Substitutions in a helical minibinder against ribonuclease VapC

The binder covered a largely helical surface of ribonuclease VapC from Actinomycetota, where a stretch of nonpolar side chains lay beside a cluster of arginines. No binding was measured; all structures and effects described here came from a structure prediction model.

Target sequence: MAGDPAARRAYLDASAAVKLVLVEPESATLRAFLEPMATMSSSELLKAELVRAVRRRAEAVEWSRGRLLDKATELLDVMDLFTLDGAVFSLAGHLDPVSVRALDALHVATALQVAPLRAFVSYDRRQLDAARRAGLSTVSPGAEAA

Starting sequence of the 82-residue binder: MDEDLDDIEREFDKEEDLEGFTLEEKLEFYVDYWIEVKEVYEEVSKSLSAEELEELDEKYDKIEEKIDKKMDEVMKLMSKQQ

Structure prediction before any mutation:
Amino acid sequence: MAGDPAARRAYLDASAAVKLVLVEPESATLRAFLEPMATMSSSELLKAELVRAVRRRAEAVEWSRGRLLDKATELLDVMDLFTLDGAVFSLAGHLDPVSVRALDALHVATALQVAPLRAFVSYDRRQLDAARRAGLSTVSPGAEAA
Amino acid sequence: MDEDLDDIEREFDKEEDLEGFTLEEKLEFYVDYWIEVKEVYEEVSKSLSAEELEELDEKYDKIEEKIDKKMDEVMKLMSKQQ
């Protein structure tokens, strides 16, 4: 029944991962979307991005920083984090559009290397545009209403 | 322990040694450096008071801005090679 890896693999950028550490309006919908997924994947970049993103939001969610950092570590421990290699760097530099930020392009390039994916999960408009232009299936669970 | 970030920034400012690097190699270097800076920040910040963290955050933001600018410059050059 659920033997298709592509139907069960999700890729998350930092904006999505933060919602799994913090309680935000989209968090419950995001968790429900991810529940049937066999894997949550990202780039090794996420390890570097998540700690500071969580700390900068700690005041807004009334949790201690230590507890939030523990939650971030727990999330990273259960994700498949893919290393950056020369193929990823080369692909990132040639993605369309040419104005994509380096970190956004690296997430897209990594996601293309691990494709096929059920979803590229993000809540950042520039990241979503880059992923969509590269042919990835994008979602923002809980924020997709227009 | 913000001395670690000062040391890293000093090493970054000395980087004339990227001559001969391809654009892909330059991007990799700046991304690796961005990662290293964040790892040092994470370690140093664990033991700081709120006041010390604010000072660290200001220093970190300046370093990150320098790195972001370099990465974006390389990305623009790589896009022109298409």

The binder met this surface with its second and third helices. Binder L27, E28 and V31 lay against target F89, and binder W34 sat among target L45, A48, E49 and L103. Binder Y41, L53, D57, Y60 and D61 faced the target arginines R52, R55 and R65, while binder M71, M75 and M78 covered the region around target G93 and A102. All substitutions below were in the binder. Each trial was built on and compared with the parent, meaning the best design up to that point.

With E42S/D57S in trial 1, the predicted hold on the target loosened greatly. In the parent, E42 had rested on target V51, and D57 had formed salt bridges with target R52 and R55. The variant could not be placed reliably. Serine is short and uncharged, so the loss of either interaction may have contributed.

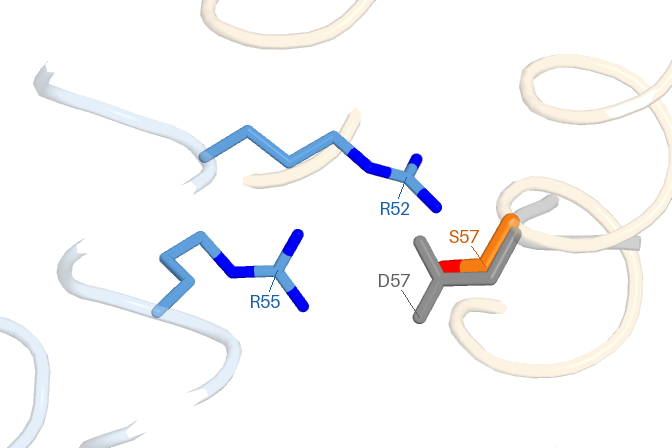
D57S near target R52 and R55, with the variant laid onto the parent's pose, the old side chain gray, the new one orange and target residues blue. Only one of the repeated predictions is pictured each time, with dashes for its possible hydrogen bonds; the description keeps to bonds found in a majority of the models.

Variant L27I/D72R/M75W, in trial 2, had much lower predicted affinity than the parent. L27 had touched target F89, D72 had grazed target R101 and A102, and M75 had lain across target A92, G93 and A102. No dependable binding arrangement emerged. Tryptophan may have been too bulky for the methionine's site, and the new arginine may have been repelled by target R101.

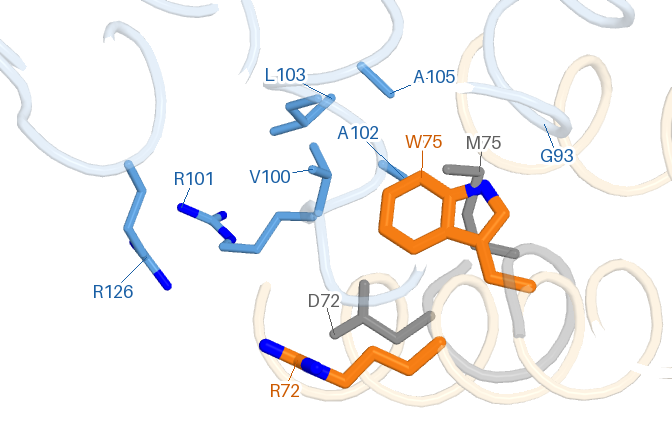
M75W and D72R near target G93, R101 and A102, with the variant laid onto the parent's pose.

For W34K/D72L, in trial 3, the interface was predicted to bind far worse. The broad ring of W34 had covered target L45, A48, E49 and L103, whereas D72 had made only marginal contact. The variant's position was uncertain. Exchanging the ring for a flexible, charged chain on a mostly nonpolar patch seemed the likelier cause, although it was not tested alone.

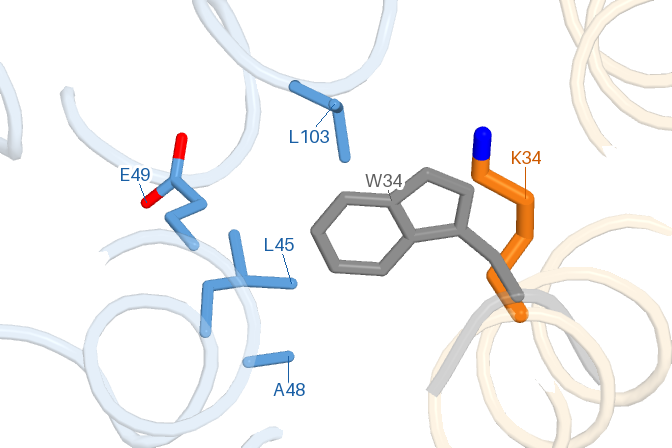
W34K near target L45, A48, E49 and L103, with the variant laid onto the parent's pose.

Once L53E/Y60H was made in trial 4, the binder was predicted to grip the target far more tightly. L53 had simply leaned on target R55 and R65; glutamate kept both contacts and added salt bridges to both arginines. H60 lay against target R52, as the tyrosine had. Elsewhere, binder E64 gained a salt bridge with target R56, although binder K38 came close to that like charge and binder M75 left target A92 and G93. Better charge pairing plausibly helped, but the two substitutions were not separated. Both were carried forward in the new parent.

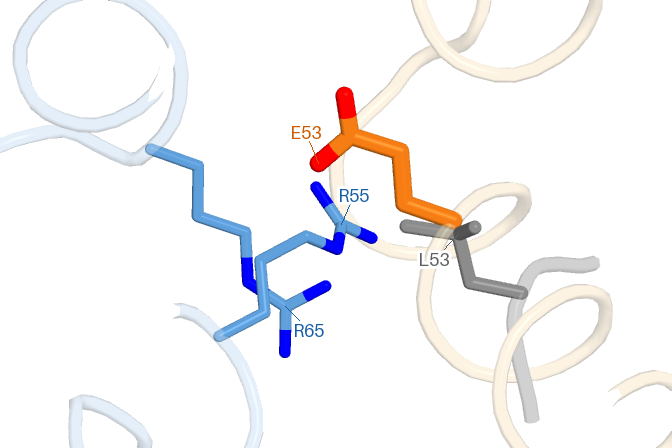
L53E beside target R55 and R65.

Following E28K/W34V/D72N in trial 5, modelled binding was much weaker. E28 had touched target F89 and W34 had filled the patch around target L45 and L103, but neither replacement kept a steady contact. D72 in this parent formed a hydrogen bond to the backbone of target A102, which N72 only brushed. The binder shifted, and its Y41 lost a hydrogen bond to target R55. Valine was probably too small to stand in for tryptophan.

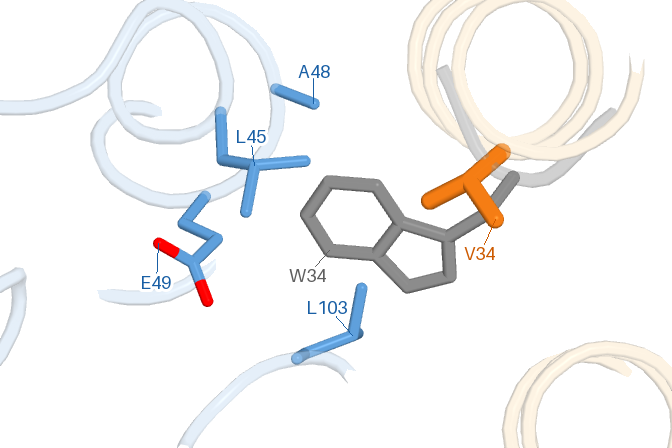
W34V beside target L45, A48, E49 and L103.

Introducing E53D/M71R in trial 6 gave a steep decline in predicted binding and no trustworthy placement. E53 had paired with target R55 and R65, and M71 had nestled against target A102 and L103. Aspartate preserved the charge with a shorter reach, while arginine brought a charge to a nonpolar contact. Either change could have been responsible.

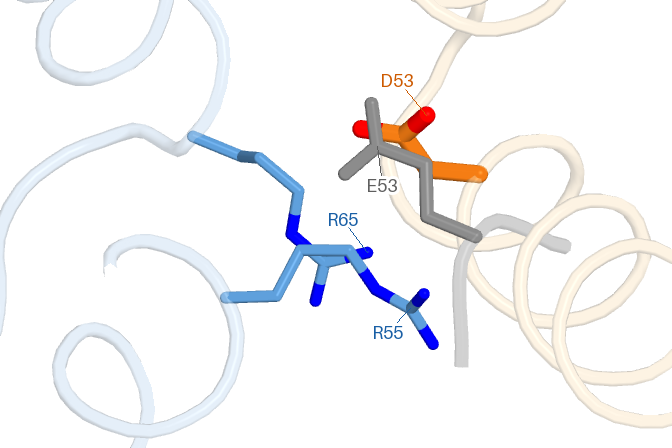
E53D beside target R55 and R65.

With V31Y/I35L/D61Q in trial 7, the computed hold slackened sharply. V31 had fitted against target F89 and L106, I35 had touched target A48, and D61 had formed salt bridges with target R52 and R56. The model did not settle on an arrangement. Tyrosine may have crowded the valine's site, and neutral glutamine could not replace the charge of D61.

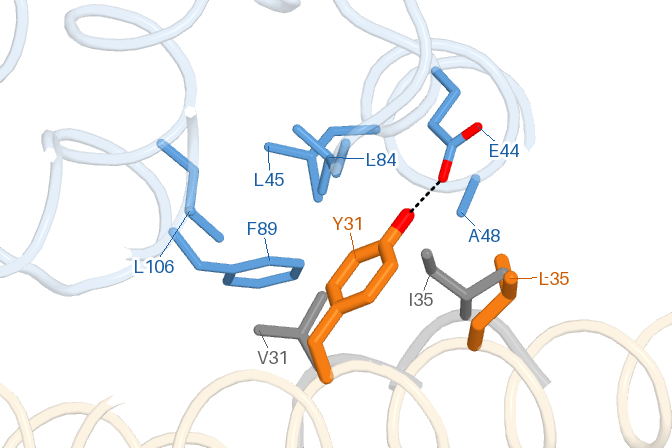
V31Y and I35L near target L45, A48, F89 and L106.

The predicted affinity of V31I/D57S, in trial 8, fell far below that of the parent, and its position on the target was unresolved. Isoleucine added only a little bulk where V31 had met target F89 and L106. Serine removed the carboxylate that had bridged target R52 and R55. The resemblance to trial 1 pointed toward D57S without excluding a tight fit at position 31.

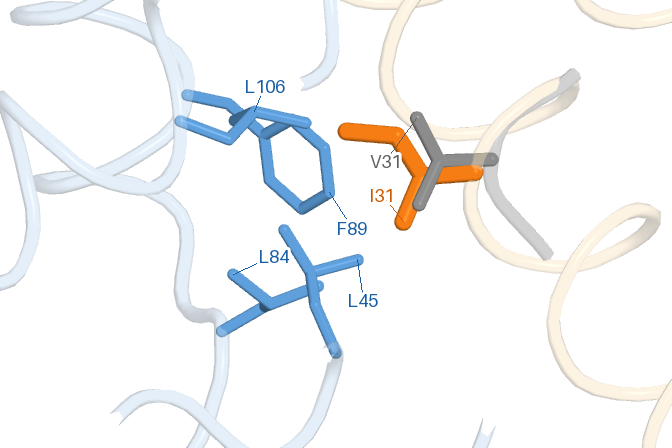
V31I near target F89 and L106, with the variant laid onto the parent's pose.

For E24A/E53K/E64R, in trial 9, the modelled interface bound much worse. E24 had made a hydrogen bond to target S90, E53 had paired with target R55 and R65, and E64 with target R56. No reliable complex was obtained. Alanine could not form the hydrogen bond, and the two charge reversals probably turned attraction to the arginines into repulsion.

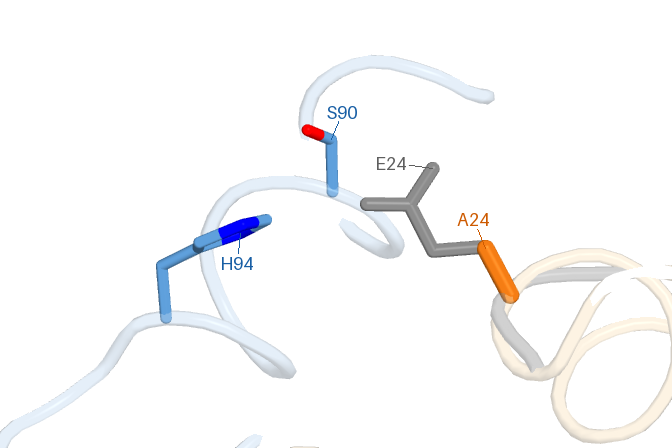
E24A near target S90 and H94, with the variant laid onto the parent's pose.

Once I35F/E53Q/E54D was made in trial 10, the expected grip was tighter than the parent's. I35 had reached only target A48, whereas phenylalanine spread over target E44, L45, A48 and L84. Q53 remained against target R55 but gave up both salt bridges and the contact with target R65. Position 54 had no lasting contact before or after. The wider aromatic packing was the most plausible source of the gain, and the salt bridges at position 53 appeared dispensable in this setting. All three substitutions passed into the new parent.

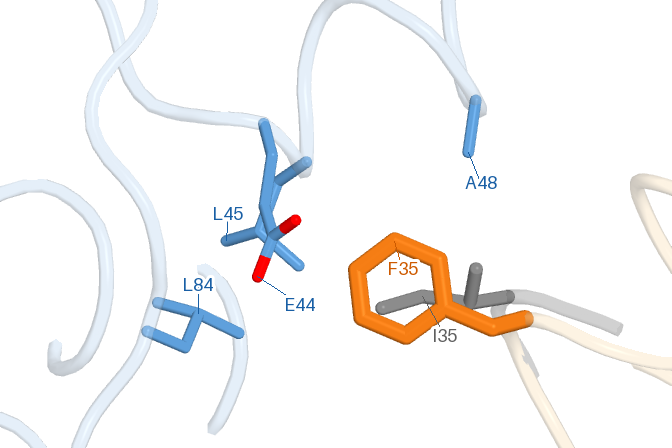
I35F beside target E44, L45, A48 and L84.

Following K38V/S79A in trial 11, the binder was predicted to bind more weakly. V38 kept the lysine's contact with target A48 and added target V51, while A79 barely reached target P97, on which the serine had rested. Binder Y41 and D57 stopped packing against target R52, and binder Q53 left target R55. New contacts, including a salt bridge from binder D57 to target R65, apparently did not compensate.

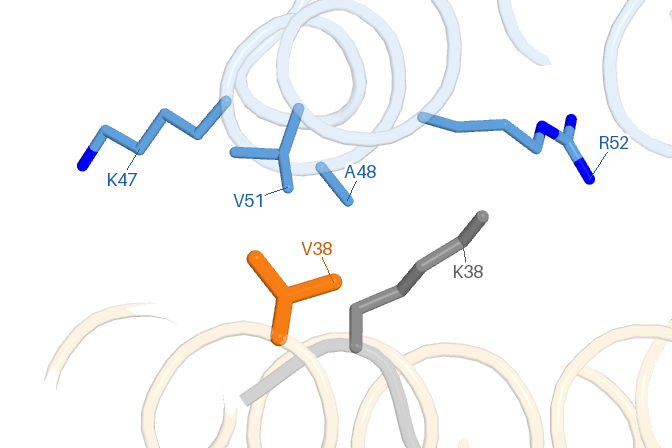
K38V beside target K47, A48, V51 and R52.

Introducing Q53Y/E64Y in trial 12 produced a large drop in computed binding. Y53 lay against target R65 in place of target R55, and Y64 packed on target R52 where the glutamate had formed a salt bridge with target R56. Binder E42 also lost target V51. Aromatic rings can stack on arginine, but here they seemed a poor exchange for the polar side chains.

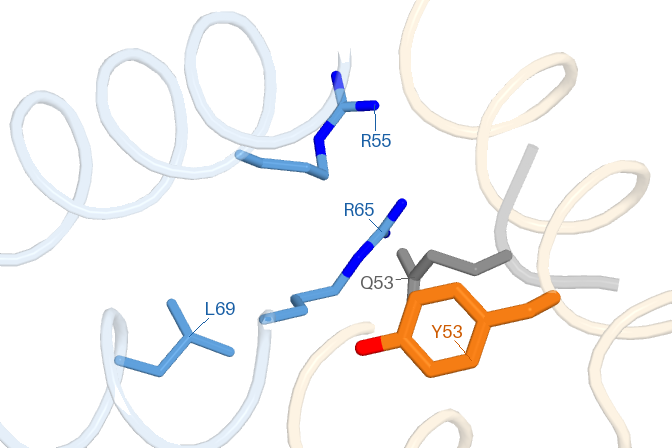
Q53Y beside target R55, R65 and L69.

With D57S/M75L/M78Q in trial 13, the predicted hold became far looser, and the binder had no well-defined position. D57 had paired with target R52, M75 in this parent lay on target A92, A102 and A105, and M78 covered target G93. Besides the lost charge, branched leucine and polar glutamine may have fitted these small residues less well than flexible methionine.

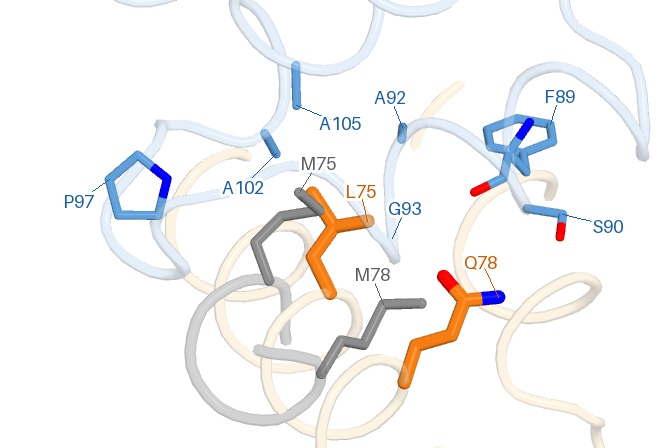
M75L and M78Q near target A92, G93, A102 and A105.

Variant E28Y/H60D/M78T, in trial 14, showed much lower modelled affinity. The original residues had packed against target F89, R52 and G93, respectively, and their replacements could not be located with confidence. An aspartate near target R52 might have been expected to help, but any benefit was hidden by the loss of the histidine ring or by the other changes.

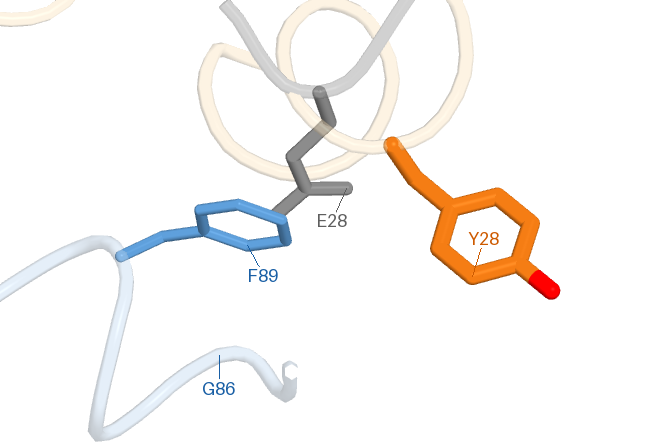
E28Y beside target G86 and F89.

For E28H/K76R, in trial 15, the interface was predicted to bind worse. H28 stayed on target F89, and R76 reached target P97, where the lysine had made no stable contact. However, the binder shifted: its E24 moved from target S90 toward target G86, and its F35 lost target L45 and L84. The reduced packing of F35 may have outweighed the new contacts.

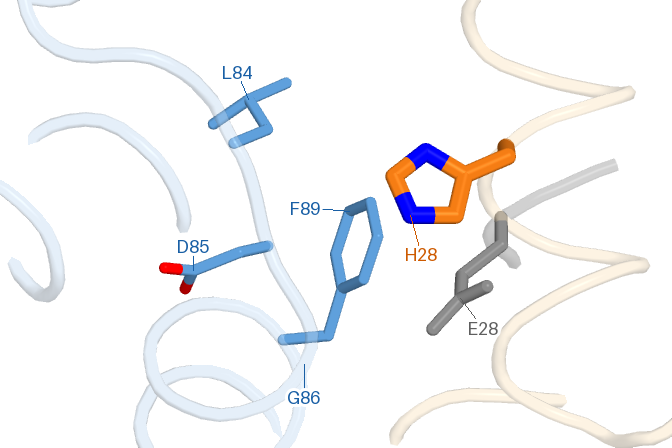
E28H beside target L84, D85, G86 and F89.

Once E24R/E28V/F35G was made in trial 16, the computed grip was far looser and the placement doubtful. E24 had touched target F89 and S90, and E28 had also lain on target F89. Glycine removed all the side-chain packing of F35 around target L45 and L84 and may have destabilized the helix, though its share of the loss was not isolated.

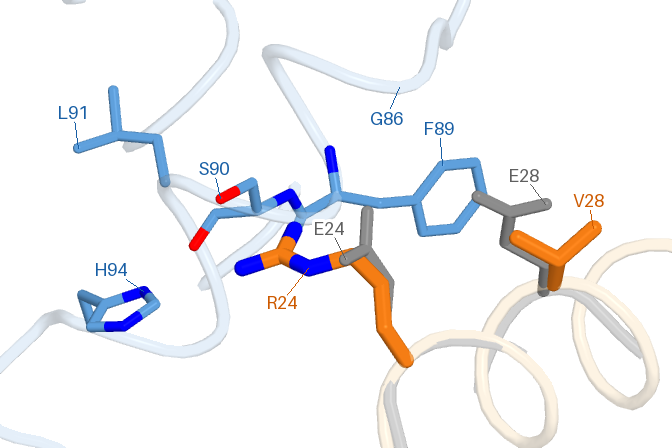
E24R and E28V near target G86, F89 and S90, with the variant laid onto the parent's pose.

Following S45E/M75T/M78V in trial 17, predicted binding weakened greatly, with no credible arrangement of the complex. S45 had bonded to target R65 through its backbone, which glutamate could in principle also do. Threonine and valine are shorter than methionine and less favorable in helices, so they may have failed to cover target A92, G93, A102 and A105.

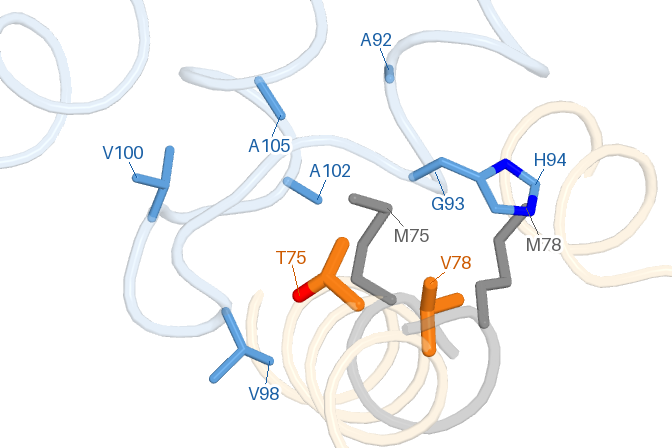
M75T and M78V near target A92, G93, A102 and A105.

Introducing F35L/Q53L/H60Y in trial 18 brought a large decline in expected binding. L35 only skimmed target E44 and A48, losing the phenylalanine's contacts with target L45 and L84. L53 touched target R65 instead of R55, and Y60 remained on target R52. Binder E64 gained a salt bridge to target R52, but binder E42 lost target V51. The result was consistent with a preference for an aromatic ring at position 35, although positions 53 and 60 had also reverted to their starting residues.

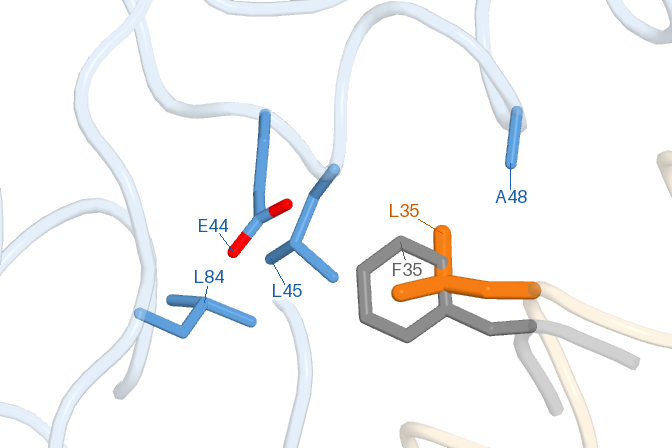
F35L beside target E44, L45, A48 and L84.

The best design overall came from trial 10 and differed from the start by I35F/L53Q/E54D/Y60H. It was predicted to bind far better than the starting design, with a confidently modelled interface.

Final sequence: MDEDLDDIEREFDKEEDLEGFTLEEKLEFYVDYWFEVKEVYEEVSKSLSAEEQDELDEKHDKIEEKIDKKMDEVMKLMSKQQ

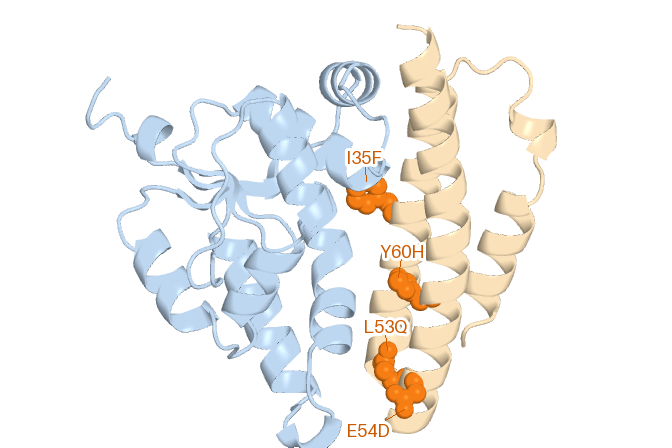
The final complex, with the target pale blue, the binder pale orange and the side chains that differ from the start shown as orange spheres.

Because every trial combined substitutions, the preferences at individual positions remained inferences. The predictions favored large aromatic residues at binder positions 34 and 35, covering target L45, A48, L84 and L103. They also favored keeping compact V31, together with E24, L27 and E28, around target F89, and flexible methionines at binder positions 71, 75 and 78 over target L103, A102 and G93.

Opposite the target's arginines, the predictions favored acids at binder positions 57, 61 and 64, pairing with target R52 and R56, and histidine at position 60. Binder position 53 did best with a long polar side chain, glutamate or glutamine, against target R55. The changes they argued against were smaller residues in place of the two aromatics, replacement of the methionines, and removal or reversal of the negative charges at binder positions 57, 61 and 64. Added contacts did not improve predicted binding when existing packing was displaced along with them.